# Side-chain requirements of a minibinder against an Ipomoea pathogenesis-related protein 1-like protein

A surface built largely from loops asks a binder to satisfy exposed backbone groups and polar side chains while covering the nonpolar patches between them. The site studied here, on the basic form of pathogenesis-related protein 1-like from Ipomoea, posed this problem to a 77-residue minibinder. All structures and binding outcomes below were predicted computationally, and none was measured.

Target sequence: MEFSFLQLTIAIITFAAIAQTSFVQSACDSDCVKGFVAAHNAAREIVGSPPVHWNSTVADFAESYAAKRAADCAPQHSFNQAYGENIALASAELSPADAVKSWMDEKKDYDHKINACVGGMECHHYTQAVWGGSTSIGCARVTCKTGWMFVSCNYYPPGNYMGEKPYN

Starting binder sequence: MKRKSPEEQLKALDELEKEVDKLDDDDPIDIQKEKFREIYQGMIYEVDGIIHVPSNVRMISKKSLLLAIKEAKAMLQ

In the starting model, binder I51, in the second strand, formed a backbone hydrogen bond with target L89. The following binder loop, from V53 to R58, ran past target H77, H124, H125 and N160, while the binder's second helix lay against target F79. Each round introduced mutations into the running best, initially this starting design.

## Round 1: R37Y

The R37Y variant was predicted to bind the target less strongly than the running best. Binder R37, in the second helix, had rested against target F79, whereas the variant could not be placed reliably. A rigid ring may have fitted there less readily than the flexible arginine chain, and R37 was kept.

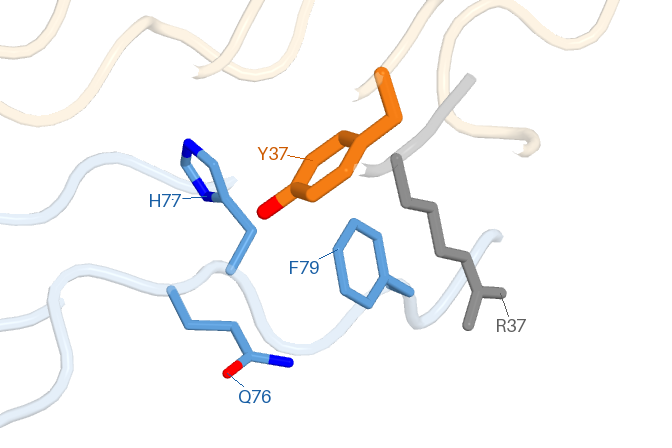
R37Y is shown with the old side chain in gray, the new one in orange, and target Q76, H77 and F79 in blue. In every panel, a dashed line is a polar contact in that particular model; the text follows the consensus of the predictions, so the two can differ.

## Round 2: G42D+V53M

With G42D+V53M in place, the modelled binder appeared to underperform the running best. Binder G42, in the second helix, had made no persistent target contact, while loop residue V53 had touched target P75 and H77 and hydrogen-bonded through its backbone to H125. The variant's binding geometry was uncertain, and neither mutation could be blamed separately. Both were dropped.

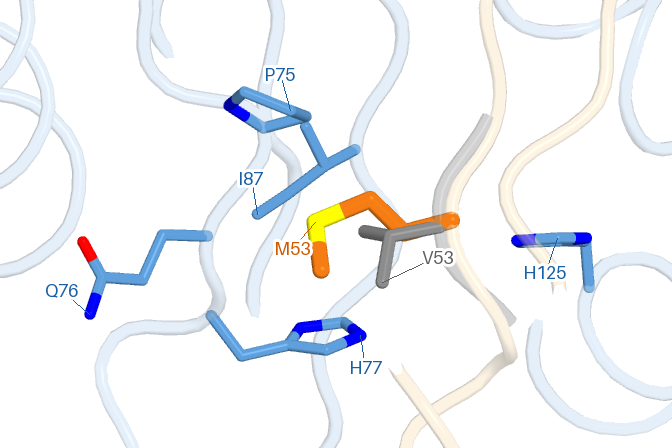
V53M is shown with target P75, Q76, H77, I87 and H125.

## Round 3: H52E

With H52E present, the binder's hold on the target was expected to loosen. Binder H52, in the second strand, had lain against target S102 and H125, and no dependable arrangement emerged for the variant. Glutamate removed a ring and may have brought negative charge too near target E106. Histidine was retained.

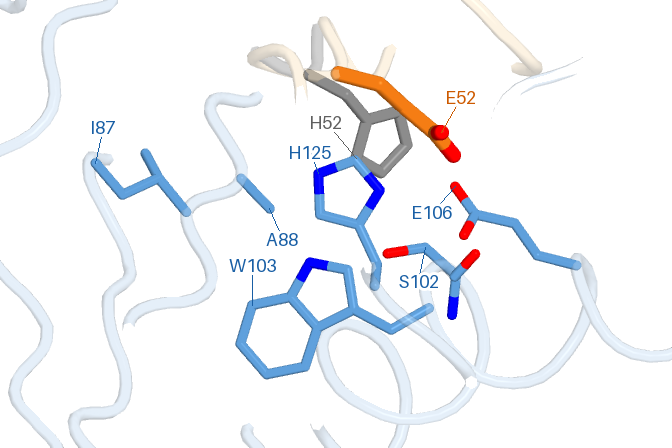
H52E is shown with target A88, S102, W103, E106 and H125.

## Round 4: Q32D+R37P

Were Q32D+R37P adopted, the prediction was that the target would be held more weakly. Binder Q32 and R37 had both contacted target F79 from the second helix, but the variant's contacts could not be established. Proline can disrupt a helix, although its effect was not separated from that of the aspartate. The pair was set aside.

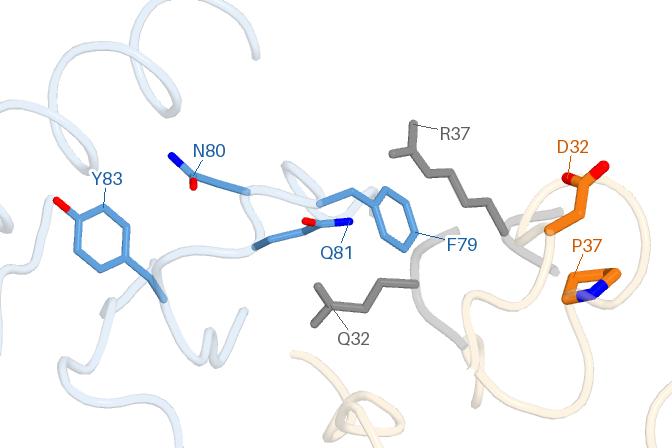
Q32D+R37P is shown laid onto the earlier design's pose, with target F79, N80, Q81 and Y83.

## Round 5: Q32Y

The Q32Y variant seemed, by computation, to bind about as strongly as the running best. Binder Q32 had touched target F79. Tyrosine could in principle offer an aromatic partner, but the variant's placement was too uncertain to show one. The starting design remained the running best.

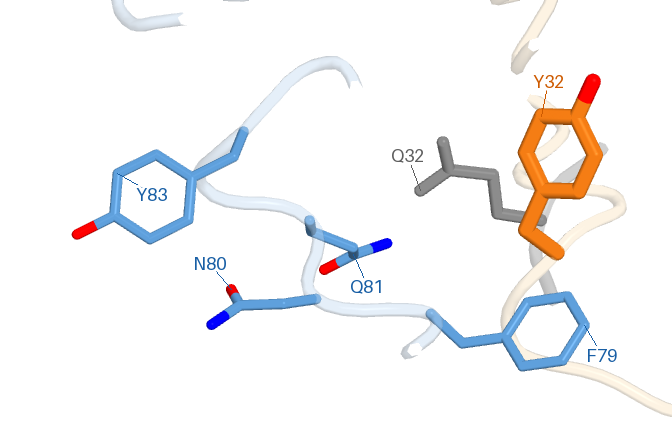
Q32Y is shown with target F79, N80, Q81 and Y83.

## Round 6: V53P+M59T

With V53P+M59T in place, the binder was predicted to outbind the running best by a wide margin. Binder P53 preserved valine's contacts with target P75 and H77 and its backbone hydrogen bond to H125, and also reached target I87. Further along the binder loop, M59 had lacked a lasting contact, whereas T59 hydrogen-bonded to the backbone of target M162 through both its backbone and its side chain.

Elsewhere, binder Q41 gained a hydrogen bond to the backbone of target H77, and binder H52 met target A88 and exchanged packing against S102 for a hydrogen bond. Binder I50 and I51 lost their packing against target A88 and L89, respectively. Proline may have stiffened the loop in a suitable shape while threonine anchored its far end, but their contributions were not isolated. Both were carried forward in the new running best.

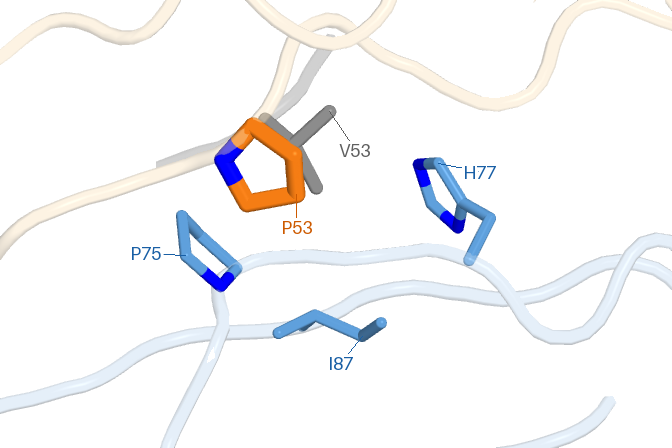
V53P is shown with target P75, H77 and I87.

## Round 7: S55R

With S55R present, the modelled hold on the target loosened greatly. In the running best, binder loop residue S55 hydrogen-bonded to target E122 through both backbone and side chain and nestled against H124 and H125. The variant had no well-defined position on the target. Arginine was probably too large for this space, despite the nearby acid, and serine stayed.

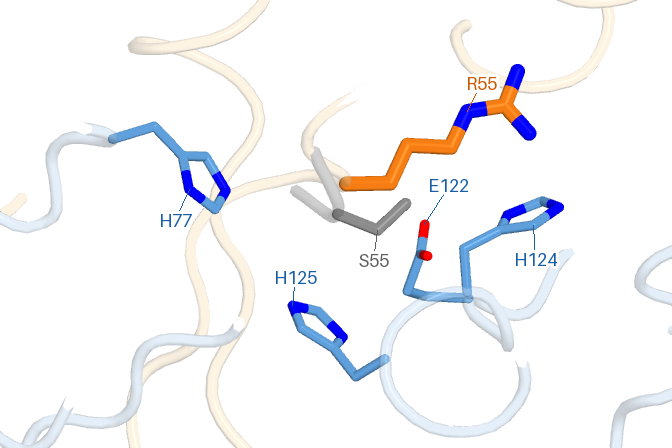
S55R is shown with target H77, E122, H124 and H125.

## Round 8: P53M+M75I

Were P53M+M75I adopted, the target was expected to be held far more weakly. Binder P53 had fitted against target P75, H77 and I87, while binder M75, in the third helix, had no regular partner in the running best. The variant could not be positioned with confidence. Loss of the proline ring was a plausible cause, but this round did not distinguish the mutations, and neither was kept.

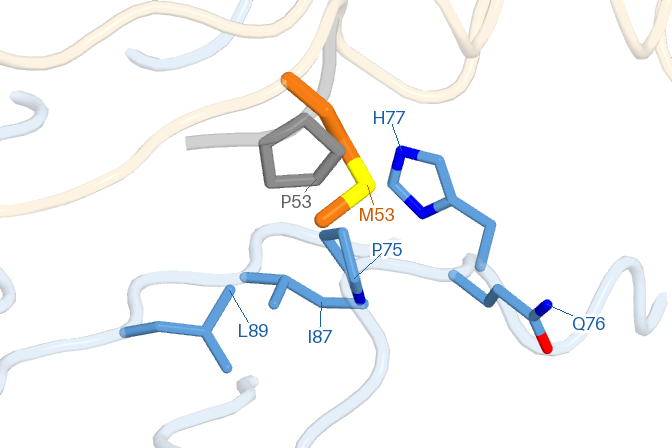
P53M is shown with target P75, Q76, H77, I87 and L89.

## Round 9: M75I

The M75I variant was predicted to bind far less strongly than the running best. Neither side chain at this helical position engaged the target consistently. Binder R58 lost its backbone hydrogen bond with target N160, and binder N56 gained contact with target E85, but these indirect changes did not clearly explain so large a decline. M75I was discarded, and its effect alone meant that the previous result could not be assigned to P53M.

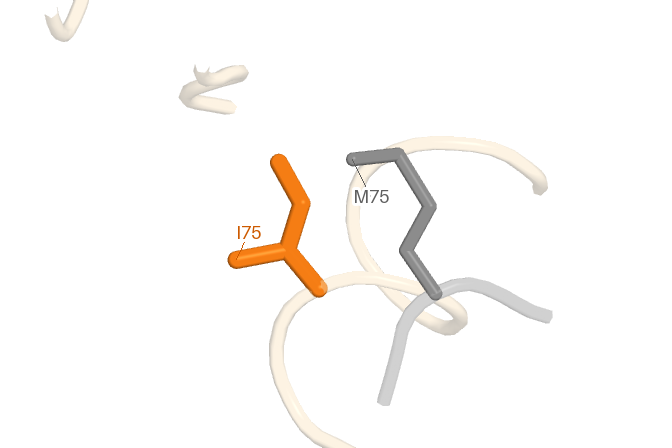
M75I is shown with the old binder laid onto the new pose and no target residue close enough to draw.

## Round 10: K33Q+S55H

With K33Q+S55H in place, the modelled binder fell far short of the running best. Binder K33, in the second helix, had no stable target contact, whereas S55 had bonded to target E122 beside H124 and H125. No trustworthy complex was obtained, and the pair was rejected. Crowding at position 55 would agree with the arginine result, although a contribution from K33Q remained possible.

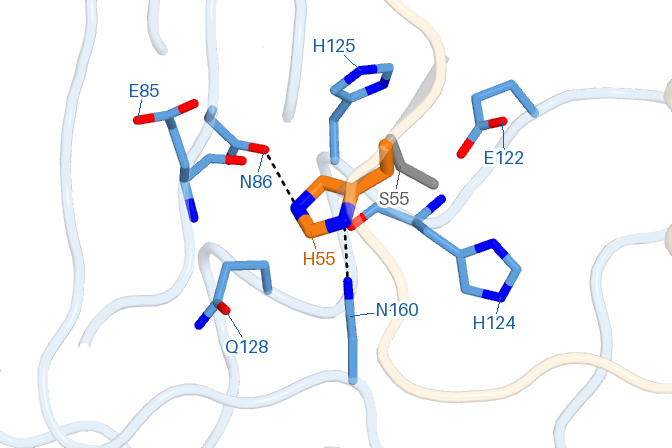
S55H is shown with target E85, N86, E122, H124, H125 and N160.

## Round 11: R58D

With R58D present, the binder's grip was predicted to slacken sharply. Binder loop residue R58 had stretched along target Q81, P158, N160 and Y161, hydrogen-bonding to the backbones of Q81 and N160. The variant's arrangement was unresolved. Aspartate, short and oppositely charged, presumably could neither span this surface nor donate a side-chain hydrogen bond to it. Arginine was retained.

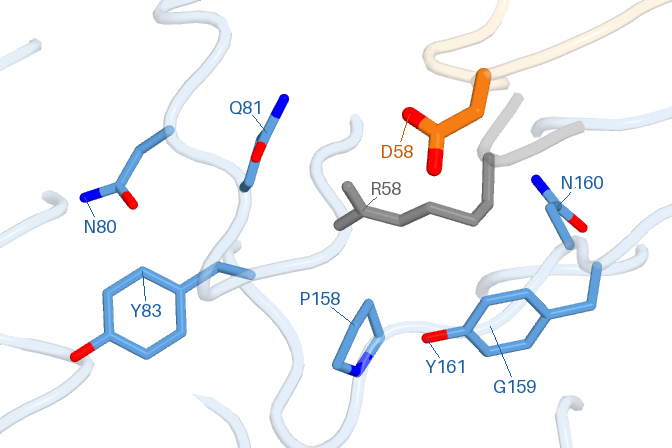
R58D is shown with target Q81, Y83, P158, N160 and Y161.

## Round 12: V57I+L67F

Were V57I+L67F adopted, the computed outcome was a far more weakly held target. In the binder loop, I57 still touched target H124, as valine had. In the third helix, L67 had lain against target G119 and G120, but F67 only grazed G120. Binder Q32 and R58 also lost their packing against target F79 and Q81, respectively. Added bulk at either position might have shifted the binder, and both mutations were dropped.

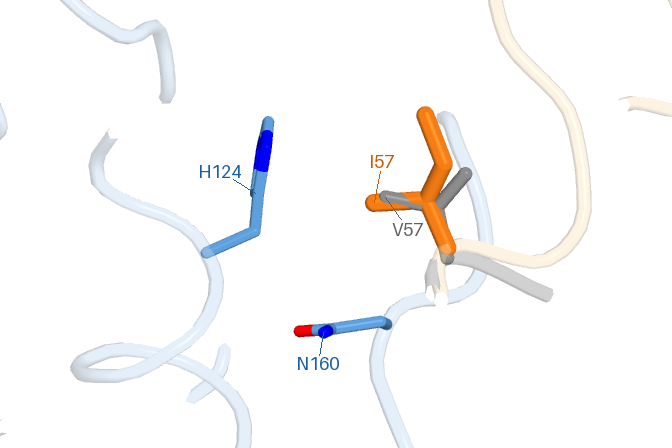
V57I is shown with target H124 and N160.

## Round 13: Q41K+I50A

The Q41K+I50A variant seemed, in the prediction, to bind far less strongly than the running best. Binder Q41, in the second helix, had contacted target Q76 and F79 and bonded to the backbone of H77. Binder I50, in the second strand, had covered target L94 and S102. The variant lacked a reliable placement and was not kept. Reduced nonpolar coverage by alanine, the new charge of lysine, or both could have been responsible.

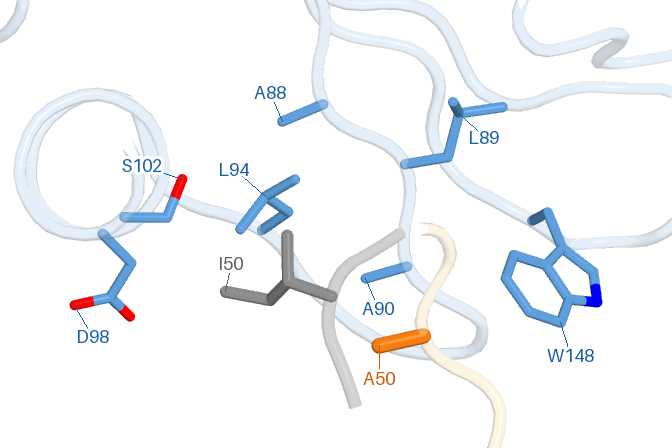
I50A is shown laid onto the earlier design's pose, with target A88, L89, L94, S102 and W148.

## Round 14: P28V

With P28V in place, the binder was expected to underperform the running best. This binder loop position touched target M162 both before and after mutation. However, binder Q41 lost its hydrogen bond to the backbone of target H77, and binder R58 lost both its bond to and packing against target Q81. A more flexible loop may have altered how the binder sat, and P28 was preserved.

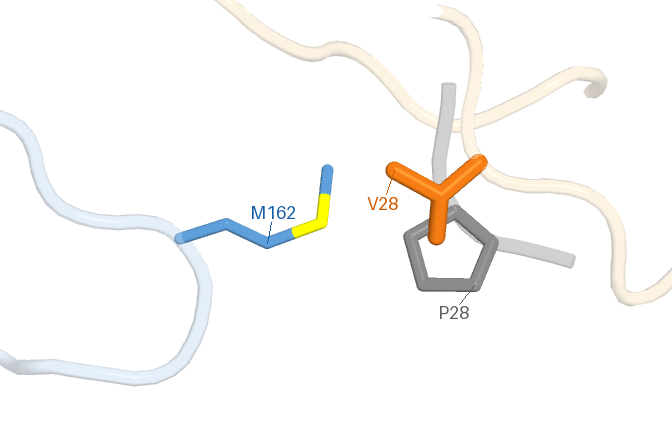
P28V is shown with target M162, with the old binder laid onto the new pose.

## Round 15: V57L

With V57L present, the predicted hold on the target loosened greatly. Binder L57 maintained valine's contact with target H124, but neighbouring R58 lost its hydrogen bonds to the backbones of target Q81 and N160. The larger side chain may have displaced the loop, consistent with the disturbance of R58 in the variant containing V57I. Valine stayed.

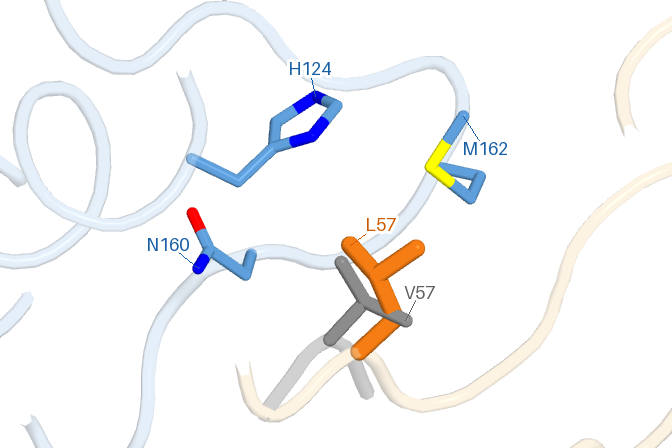
V57L is shown with target H124, N160 and M162.

## Round 16: H52L

Were H52L adopted, the target was predicted to be held more weakly. Binder L52 retained contact with target A88 and H125 but could not reproduce histidine's hydrogen bond to S102. Binder I51 regained packing against target L89, while binder Q41 lost its bond to target H77. Together with H52E, this suggested that the position suited a ring capable of both packing and hydrogen bonding. H52 was kept.

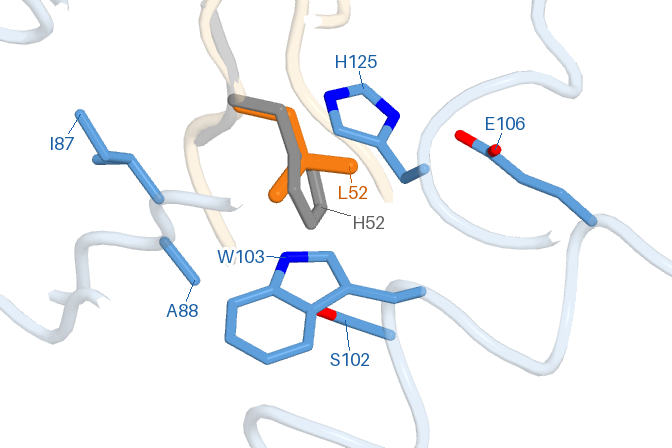
H52L is shown with target I87, A88, S102, E106 and H125.

## Round 17: D48G

The D48G variant was computed to bind far more strongly than the running best. Neither residue at this position, in the loop between the binder's strands, made sustained contact with the target. Elsewhere, binder Y40 gained a hydrogen bond to target E122, binder I51 settled against target L89, and the backbone of binder S55 bonded to target H125. Binder M1 and Q32 lost contact with target P75 and F79, respectively, and binder Q41 lost its bond to target H77.

The benefit therefore appeared indirect. Glycine may have eased the turn between the strands, or removal of the negative charge may have helped. D48G was carried forward in the new running best.

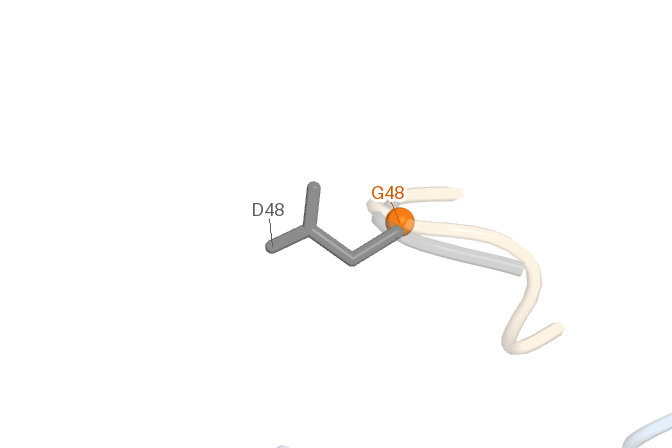
D48G is shown with no target residue close enough to draw.

## Round 18: P53L

With P53L in place, the modelled binder appeared to lag far behind the running best. Binder P53 had occupied the surface formed by target P75, H77 and I87, with its backbone bonded to H125, whereas the variant's contacts could not be assigned. Leucine probably added unwelcome length and backbone freedom, a reading compatible with both variants carrying methionine here. Proline was retained.

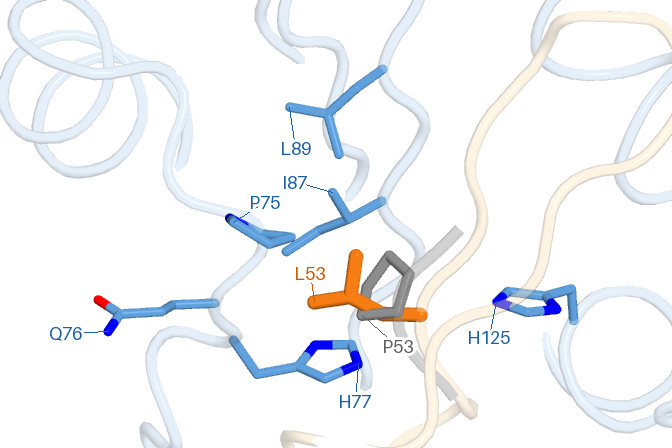
P53L is shown with target P75, H77, I87, L89 and H125.

## Final design: D48G+V53P+M59T

The best design overall carried D48G+V53P+M59T. It was predicted to bind far more strongly than the starting design, and its interface was modelled with confidence.

Final binder sequence: MKRKSPEEQLKALDELEKEVDKLDDDDPIDIQKEKFREIYQGMIYEVGGIIHPPSNVRTISKKSLLLAIKEAKAMLQ

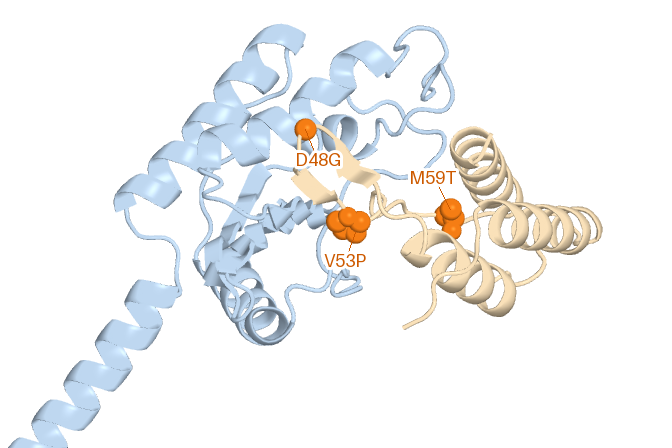
The whole final complex is shown with the target in pale blue, the binder in pale orange and the side chains changed by D48G+V53P+M59T as orange spheres.

## What the predictions favored at this site

The predictions favored an interface carried by the binder's second strand and the following loop. Nonpolar I50 and I51 covered target L94, L89 and W148, while H52 combined packing with a hydrogen bond to target S102. The loop was best served by compact residues: proline at 53 against target P75, H77 and I87, serine at 55 beside target E122, and valine at 57 against target H124. Position 58 favored the reach and hydrogen-bond donors of arginine over aspartate. T59 contacted target M162, although its individual value was not established.

Around this core, binder R37 met target F79, binder Y40 bonded to target E122, and binder E71 engaged target C117 and H124. The predictions also favored glycine at binder position 48, proline at 28 and methionine at 75, which touched target E122 in the final model. They disfavored larger side chains at 53, 55 and 57, acidic ones at 52 and 58, leucine at 52 and tyrosine at 37. Positions without direct target contact could not be assumed neutral, since mutations there produced large predicted changes in both directions.